User: The target is a PPC domain-containing protein.

Target sequence: MKLTNIYVFRVKPDQELSEAILKYCQAKKISSAIVFSIIGSAKNVELGFLKKLPGKFIKKKFQGPLEIVNGSGTIAQKGDQTLLHAHIQISSEKKSIGGHLISAKIFSTAEVVIGEVDQAIKRVNDKYTGLNELKIE

Starting nanobody, numbered sequentially: EVQLQESGGGLVQAGGSLRLSCAASGRSISSFIMGWFRQAPGKEREFVAEITGSDGSTYYADSVKGRFTISRDNAKNTVYLQMNSLKPEDTAVYYCAALDLSVVVTLYWGQGTQVTVSS

Folding the sequences together gives this model.
């Protein structure tokens, strides 16, 4: 698997981070990629936390402003669908927490770095985990 | 899995109106961000409108503000695009999109419906 292109873009105030990433990928015809970096700030964030297998999550909302200290993930395919699986770390000056990125409404900016790859990154349902897991052949 | 099917496209005179429908199957779309995109020949697919699942907030591309209205009927699992004051520049294939904000965020697409606006 080789890196073919690197893309850097900004998500603007009041835009939703997950949606913005997927819309950017659609516009650039990116279907298989690594999300190398997400940094910025958010007005509010929703994170997911895996509690049990098969796939039992809780979701929690956090009010901002919060720093997005780091984020990373994958852009993958399942049939005609494009899937974003990313984790982010958010913080205030006193507390920090990380989890599955569900949504983040941007406060000032988010800067996203995506690396497109030359092989399809796919996801398939895994019977044991009950989740759409990576399949690399 | 969600499958999306658009309908309601066709040929219309400039200044006319059309209503597009997007019927979803497989899952309820009540919590999804639903949207419409369009692609004219030789151009990239562009955003038209979206409606959130949580509070029903709507957003529009500047080129369609005041002319187009997105709405949803969760009981019918369907999203609509009311297009008024149509212009030849609105000629495109219109695609329904569904964004499932979950722990693996998923973007689904419909097959598209042709809208042609004659002058």
């Amino acid at each position: 698997m080789k890196l073919t292109n690197i893309y850097v873009f900004r998500v603007k105030p009041d835009q939703e981070l997950s949606e913005a990433i997927l819309k950017y990928c659609q516009a650039k015809k990116i279907s298989s990629a690594i999300v190398f970096s997400i940094i910025g700030s958010a007005k509010n964030v929703e994170l997911g936390f895996l509690k049990k297998l098969p796939g039992k999550f809780i979701k929690k909302k956090f009010q901002g402003p919060l720093e997005i200290v780091n984020g990373s993930g994958t852009i993958a395919q399942k049939g005609d669908q494009t899937l974003l699986h990313a984790h982010i770390q958010i913080s205030s000056e006193k507390k920090s927490i990380g989890g599955h990125l569900i949504s983040a409404k941007i406060f000032s900016t988010a800067e996203v770095v995506i690396g497109e790859v030359d092989q399809a990154i796919k996801r398939v349902n895994d019977k044991y985990t009950g989740l759409n897991e990576l399949k690399i052949e | 899995e969600v499958q999306l099917q658009e309908s309601g496209g066709g040929l219309v005179q400039a200044g006319g109106s059309l209503r597009l429908s997007c019927a979803a199957s497989g899952r309820s779309i009540s919590s999804f961000i639903m949207g419409w995109f369009r692609q004219a020949p030789g151009k990239e697919r562009e955003f038209v409108a979206e409606i959130t699942g949580s509070d029903g907030s709507t957003y529009y591309a500047d080129s369609v503000k005041g002319r187009f209205t997105i709405s949803r009927d969760n009981a019918k699992n369907t999203v609509y695009l009311q297009m008024n004051s149509l212009k030849p520049e609105d000629t495109a294939v219109y695609y329904c999109a569904a964004l499932d904000l979950s722990v693996v965020v998923t973007l689904y697409w419909g097959q598209g419906t042709q809208v042609t606006v004659s002058s």

Advisor: Every structure and every effect on binding here is a model's prediction, with no assay behind it.

User: In the first trial, do V to L at position 103 and Y to F at position 108 reduce the binder's affinity?

Advisor: Yes, they are predicted to reduce it. In CDR3, V103 rests against the target's F57, H100 and I102, and Y108 against its Q81. The variant has no reliable pose, so neither the longer leucine nor the missing hydroxyl can be singled out. The starting design stays.

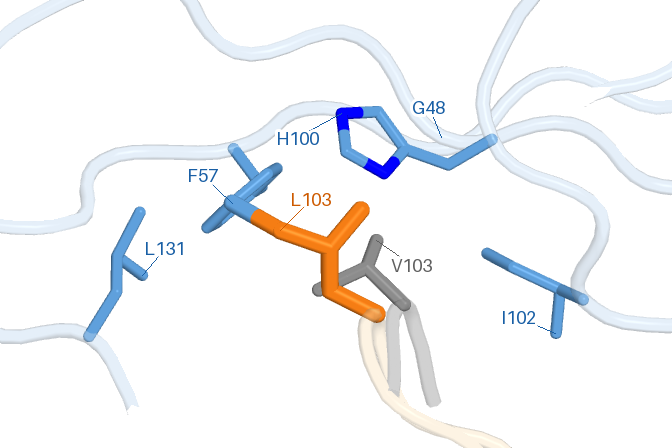
V to L at position 103 near the target's F57, H100 and I102, with the old side chain gray, the new one orange and target residues blue. In every panel, a dashed line is a polar contact in that particular model; the description keeps to bonds found in a majority of the models.

User: How does L to Y at position 99 affect binding?

Advisor: Positive, and the predicted gain is large. In CDR3, L99 reaches only the target's E19, whereas tyrosine also covers L22 and K23 on the same helix. A broad ring probably suits the surface formed by that leucine and the carbon stems of its charged neighbors. This becomes the best design so far.

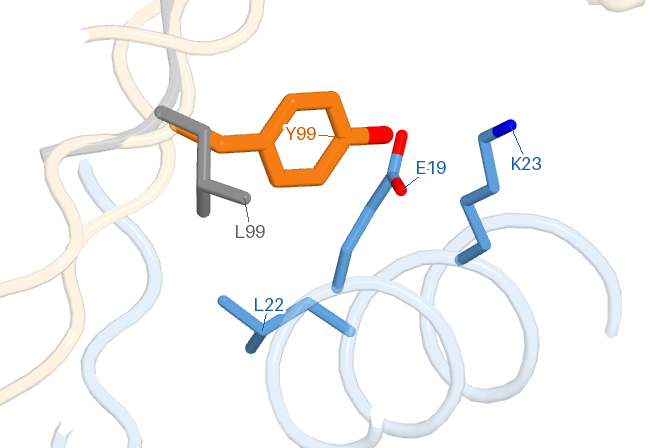
L to Y at position 99, with the target's E19, L22 and K23.

User: Does E to S at position 50 improve recognition of the target?

Advisor: No, predicted recognition worsens sharply. E50, in CDR2, forms a salt bridge with the target's K23 while sitting near the like-charged E19. Serine only grazes E19, and the binder's Y99 loses K23, although its F37 picks that residue up. The bridge seems to outweigh any repulsion, and E50 stays.

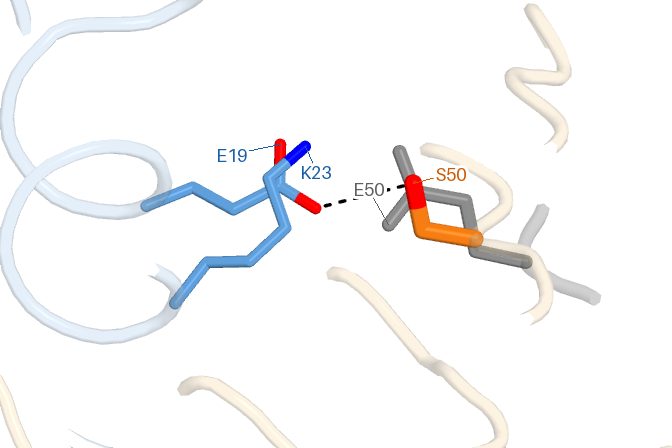
E to S at position 50, with the target's E19 and K23.

User: True or false: I to H at position 33 would outperform the best design so far.

Advisor: False, it is predicted to underperform badly. I33, in CDR1, leans on the target's E19, and with histidine the model finds no dependable arrangement. A polar ring may fit poorly there, but no contacts confirm that. I33 remains.

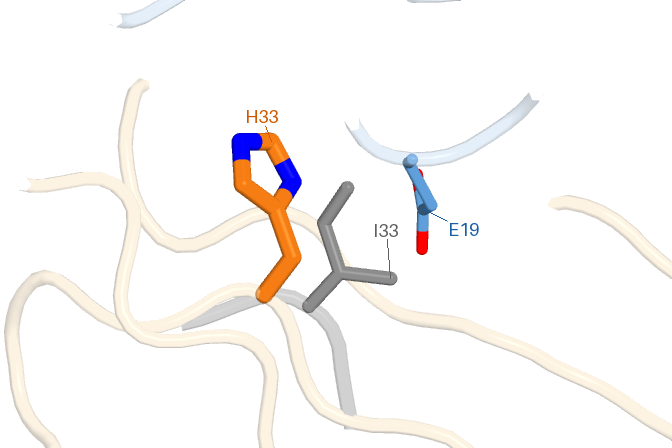
I to H at position 33, with the target's E19.

User: Do G to L at position 56 and V to L at position 104 reduce affinity?

Advisor: No, they raise the predicted affinity. Position 56, in CDR2, makes no lasting target contact either way. In CDR3, L104 keeps valine's contacts with the target's L83 and H85 and extends to R123 and N132, while the binder's T106 lets go of L83. That reach is a plausible cause, though neither substitution is tested alone. Both carry forward.

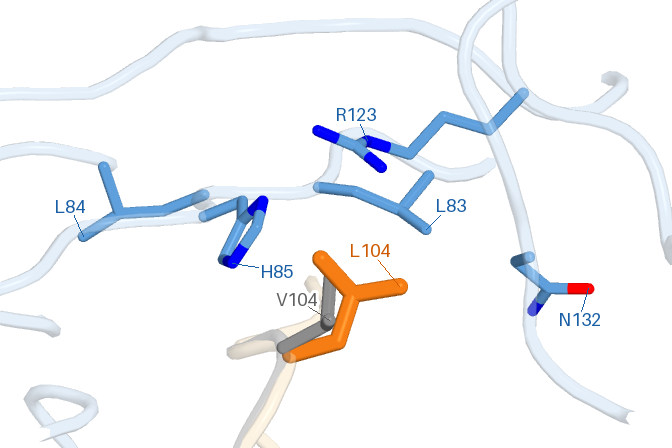
V to L at position 104, with the target's L83, H85, R123 and N132.

User: What is the effect of L to M at position 104 with L to V at position 107?

Advisor: Strongly negative, in the prediction. M104 keeps the target's L83, H85 and R123 but misses N132. V107 retains the backbone hydrogen bond to the target's T82 and adds packing against it and L22. Elsewhere, the binder's T106 regains L83, and its R45 loses a backbone hydrogen bond to Q26. Either substitution could be responsible, and both are dropped.

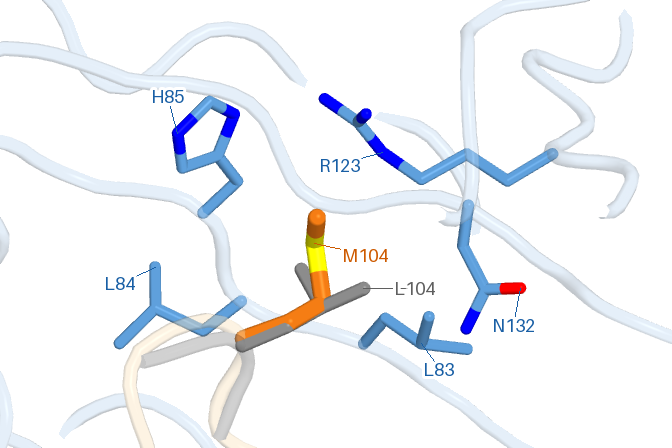
L to M at position 104, with the target's L83, H85, R123 and N132.

User: Does V to P at position 103 improve recognition?

Advisor: No, predicted recognition is essentially unaffected. Proline sits against the target's F57, H100 and I102 as valine does, though without a backbone hydrogen bond to H100. The binder's T106 gains L83, while its L101 loses E16. Either compact side chain seems to fill this spot, and V103 stays for this comparison.

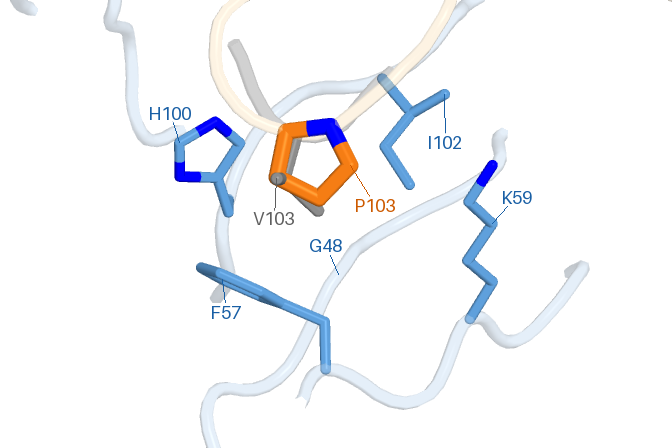
V to P at position 103, with the target's F57, H100 and I102.

User: True or false: Y to E at position 99 would beat the best design so far.

Advisor: False, it is expected to fall far short. Tyrosine's coverage of the target's E19, L22 and K23 gives way to an uncertain pose. Glutamate removes the ring and probably puts negative charge near both the target's E19 and the binder's E50. It is not kept.

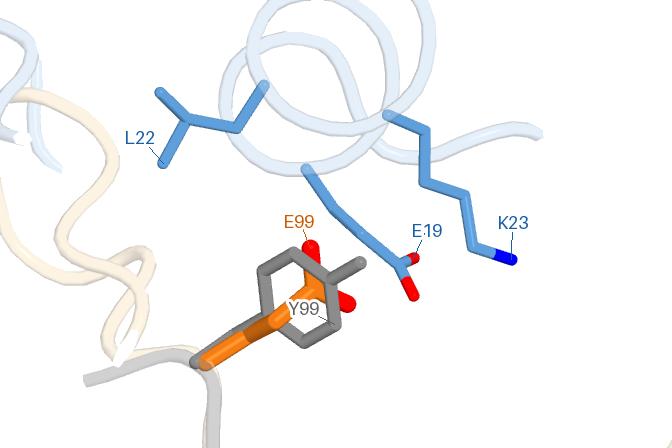
Y to E at position 99, laid onto the earlier design's pose, with the target's E19, L22 and K23.

User: Does T to Q at position 106 reduce affinity?

Advisor: Yes, the predicted drop is large. T106 touches the target's Q81 and lies between CDR3 residues that hydrogen-bond to the backbone of a target strand. With glutamine, no trustworthy pose emerges. A longer, more flexible side chain may unsettle that pairing, and threonine stays.

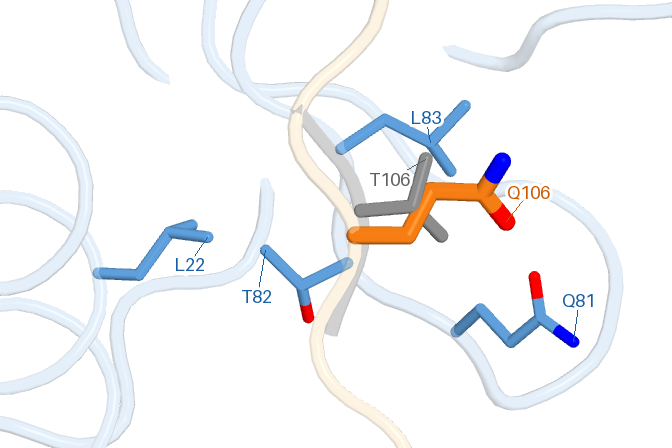
T to Q at position 106, with the target's Q81, T82 and L83.

User: What does S to F at position 102 do to binding?

Advisor: Negative, according to the model. In CDR3, S102 only brushes the target's L101 and I102, while phenylalanine lies against its K59 instead. That new contact may not repay the cost of accommodating a bulky ring in the loop. Serine is retained.

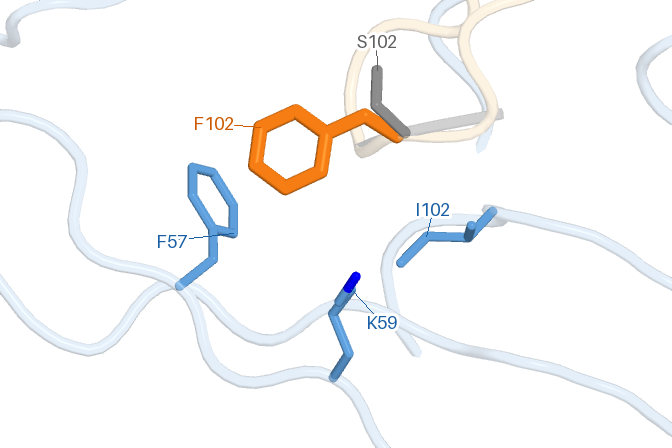
S to F at position 102, with the target's F57, K59 and I102.

User: Does Y to F at position 99 improve recognition?

Advisor: Yes, predicted recognition improves. Both rings cover the target's E19, L22 and K23, so the contacts don't explain the difference. Perhaps the hydroxyl is costly to shield from water and gives little back. F99 joins the best design so far.

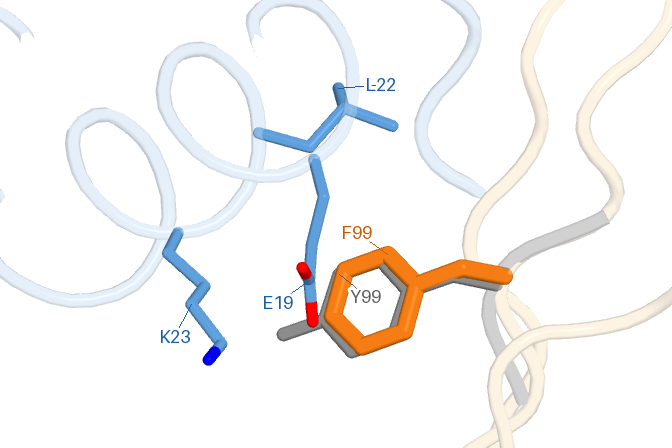
Y to F at position 99, with the target's E19, L22 and K23.

User: True or false: V to P at position 103 with L to W at position 107 would outperform the best design so far.

Advisor: False, it is predicted to do much worse. V103 contacts the target's F57, H100 and I102, and L107 bonds to the backbone of T82, but the variant cannot be placed reliably. Since proline alone is neutral in an earlier design, suspicion falls on tryptophan's bulk. Neither is adopted.

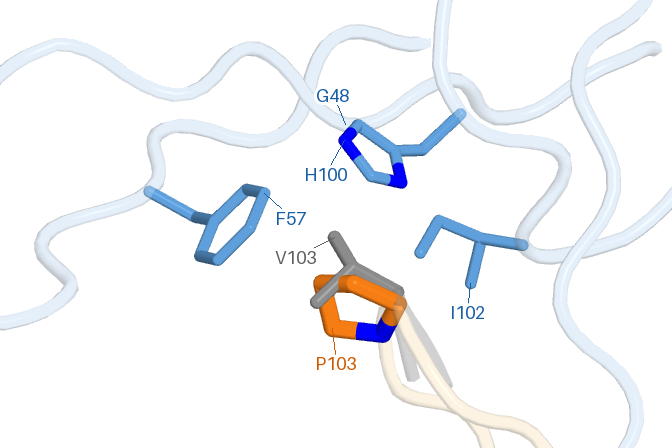
V to P at position 103, with the target's F57, H100 and I102.

User: Do V to P at position 103 and V to T at position 105 reduce affinity?

Advisor: No, they are predicted to raise it. P103 keeps the target's F57, H100 and I102 and here gains a backbone hydrogen bond to H100. T105 keeps S18, L22 and the backbone bond to L84, though it no longer packs against L84. The binder's framework E44 also reaches K29. Threonine offers valine's shape with a hydroxyl, which may suit the polar S18, but it is never tested alone. Both carry forward.

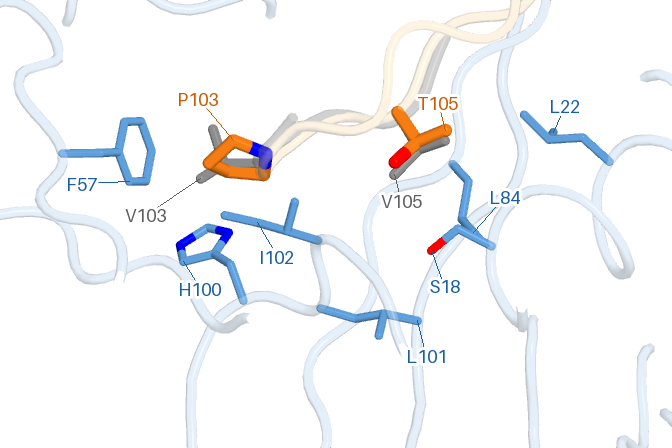
V to P at position 103 and V to T at position 105, with the target's S18, L22, F57, L84, H100 and I102.

User: What is the effect of T to I at position 106?

Advisor: Negative, by a wide predicted margin. Isoleucine keeps the target's Q81 and adds L83, so the contacts don't account for the loss. It branches like threonine, suggesting that small size or the hydroxyl matters more than branching alone. T106 remains.

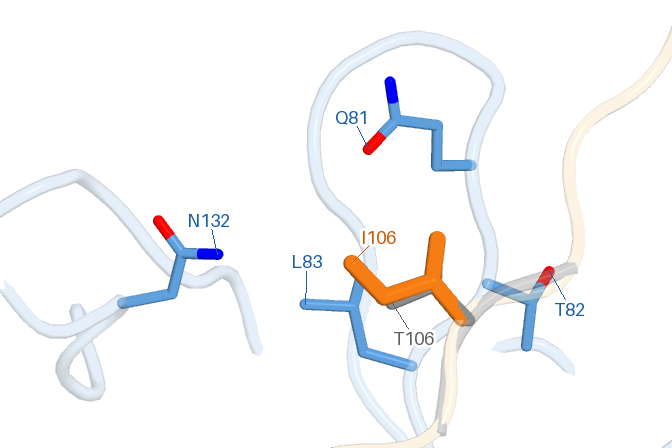
T to I at position 106, with the target's Q81, T82 and L83.

User: Does L to V at position 107 improve recognition?

Advisor: No, it is predicted to worsen greatly. Valine touches the target's L22, but the backbone hydrogen bond to T82 disappears. The binder's E1 loses its salt bridge to K78 and hydrogen bond to Q81, and its F37 shifts from Q26 to K23. New contacts from the binder's I33 to E16 and T106 to Q81 apparently don't compensate. The shorter side chain may seat the binder differently, and L107 stays.

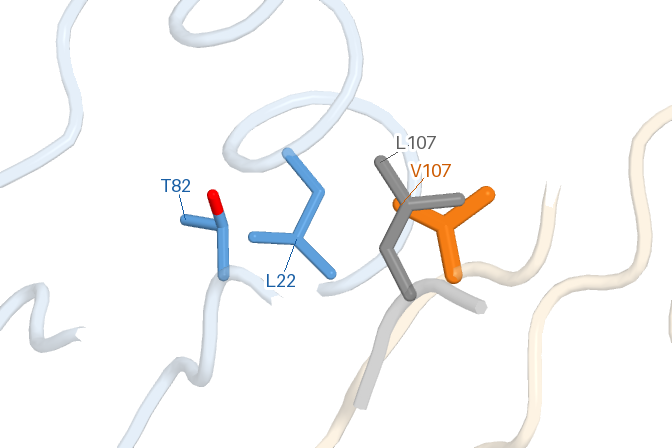
L to V at position 107, with the target's L22 and T82.

User: True or false: T to M at position 106 would beat the best design so far.

Advisor: False, it is expected to trail far behind. Methionine keeps the target's Q81 and adds L83, but the binder's L104 loses L83 and N132, and its E1 loses the hydrogen bond to Q81. The long side chain seems to crowd its neighbors, and it is discarded.

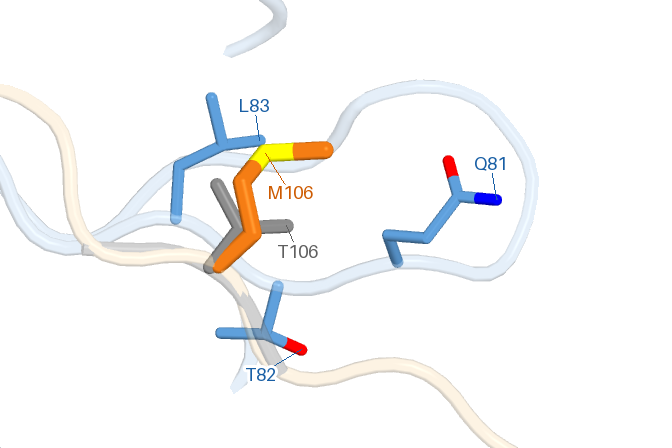
T to M at position 106, with the target's Q81, T82 and L83.

User: Which design comes out best overall?

Advisor: The one carrying G to L at position 56, L to F at position 99, V to P at position 103, V to L at position 104 and V to T at position 105. It is predicted to bind far better than the start, with a confidently modelled interface.

Final sequence: EVQLQESGGGLVQAGGSLRLSCAASGRSISSFIMGWFRQAPGKEREFVAEITGSDLSTYYADSVKGRFTISRDNAKNTVYLQMNSLKPEDTAVYYCAAFDLSPLTTLYWGQGTQVTVSS

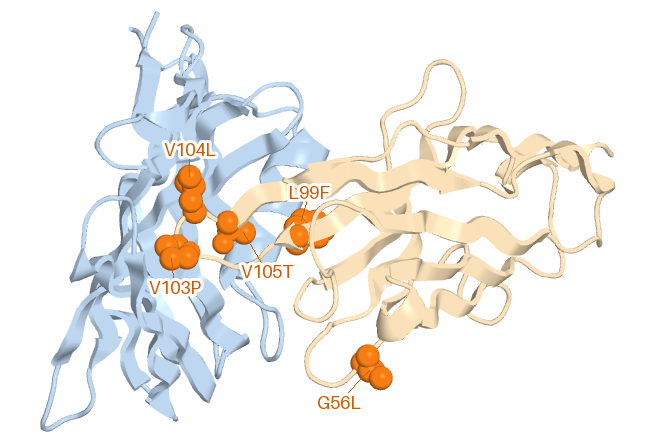
The whole final complex, with the target pale blue, the binder pale orange and side chains that differ from the start as orange spheres.

User: What does this target want from a binder?

Advisor: The predictions favor a CDR3 that pairs with the target's strand, through backbone bonds from binder positions 105 and 107 to L84 and T82. Against the target's helix, they favor an aromatic ring at 99, phenylalanine over tyrosine, with E50 bridging to K23 and I33 beside E19. Framework residues add support, including the binder's E1 at K78 and E44 at K29.

Along CDR3, they favor serine at 102, compact proline or valine at 103, threonine at 106 and leucine at 107. Leucine at 104 and threonine at 105 also look favorable, though each improves the design only as part of a pair.

They disfavor glutamate at 99, serine at 50, histidine at 33, phenylalanine at 102, larger side chains at 106, and valine or probably tryptophan at 107. Extra contacts alone are a poor guide, especially when they come at the expense of the strand pairing or neighboring interactions.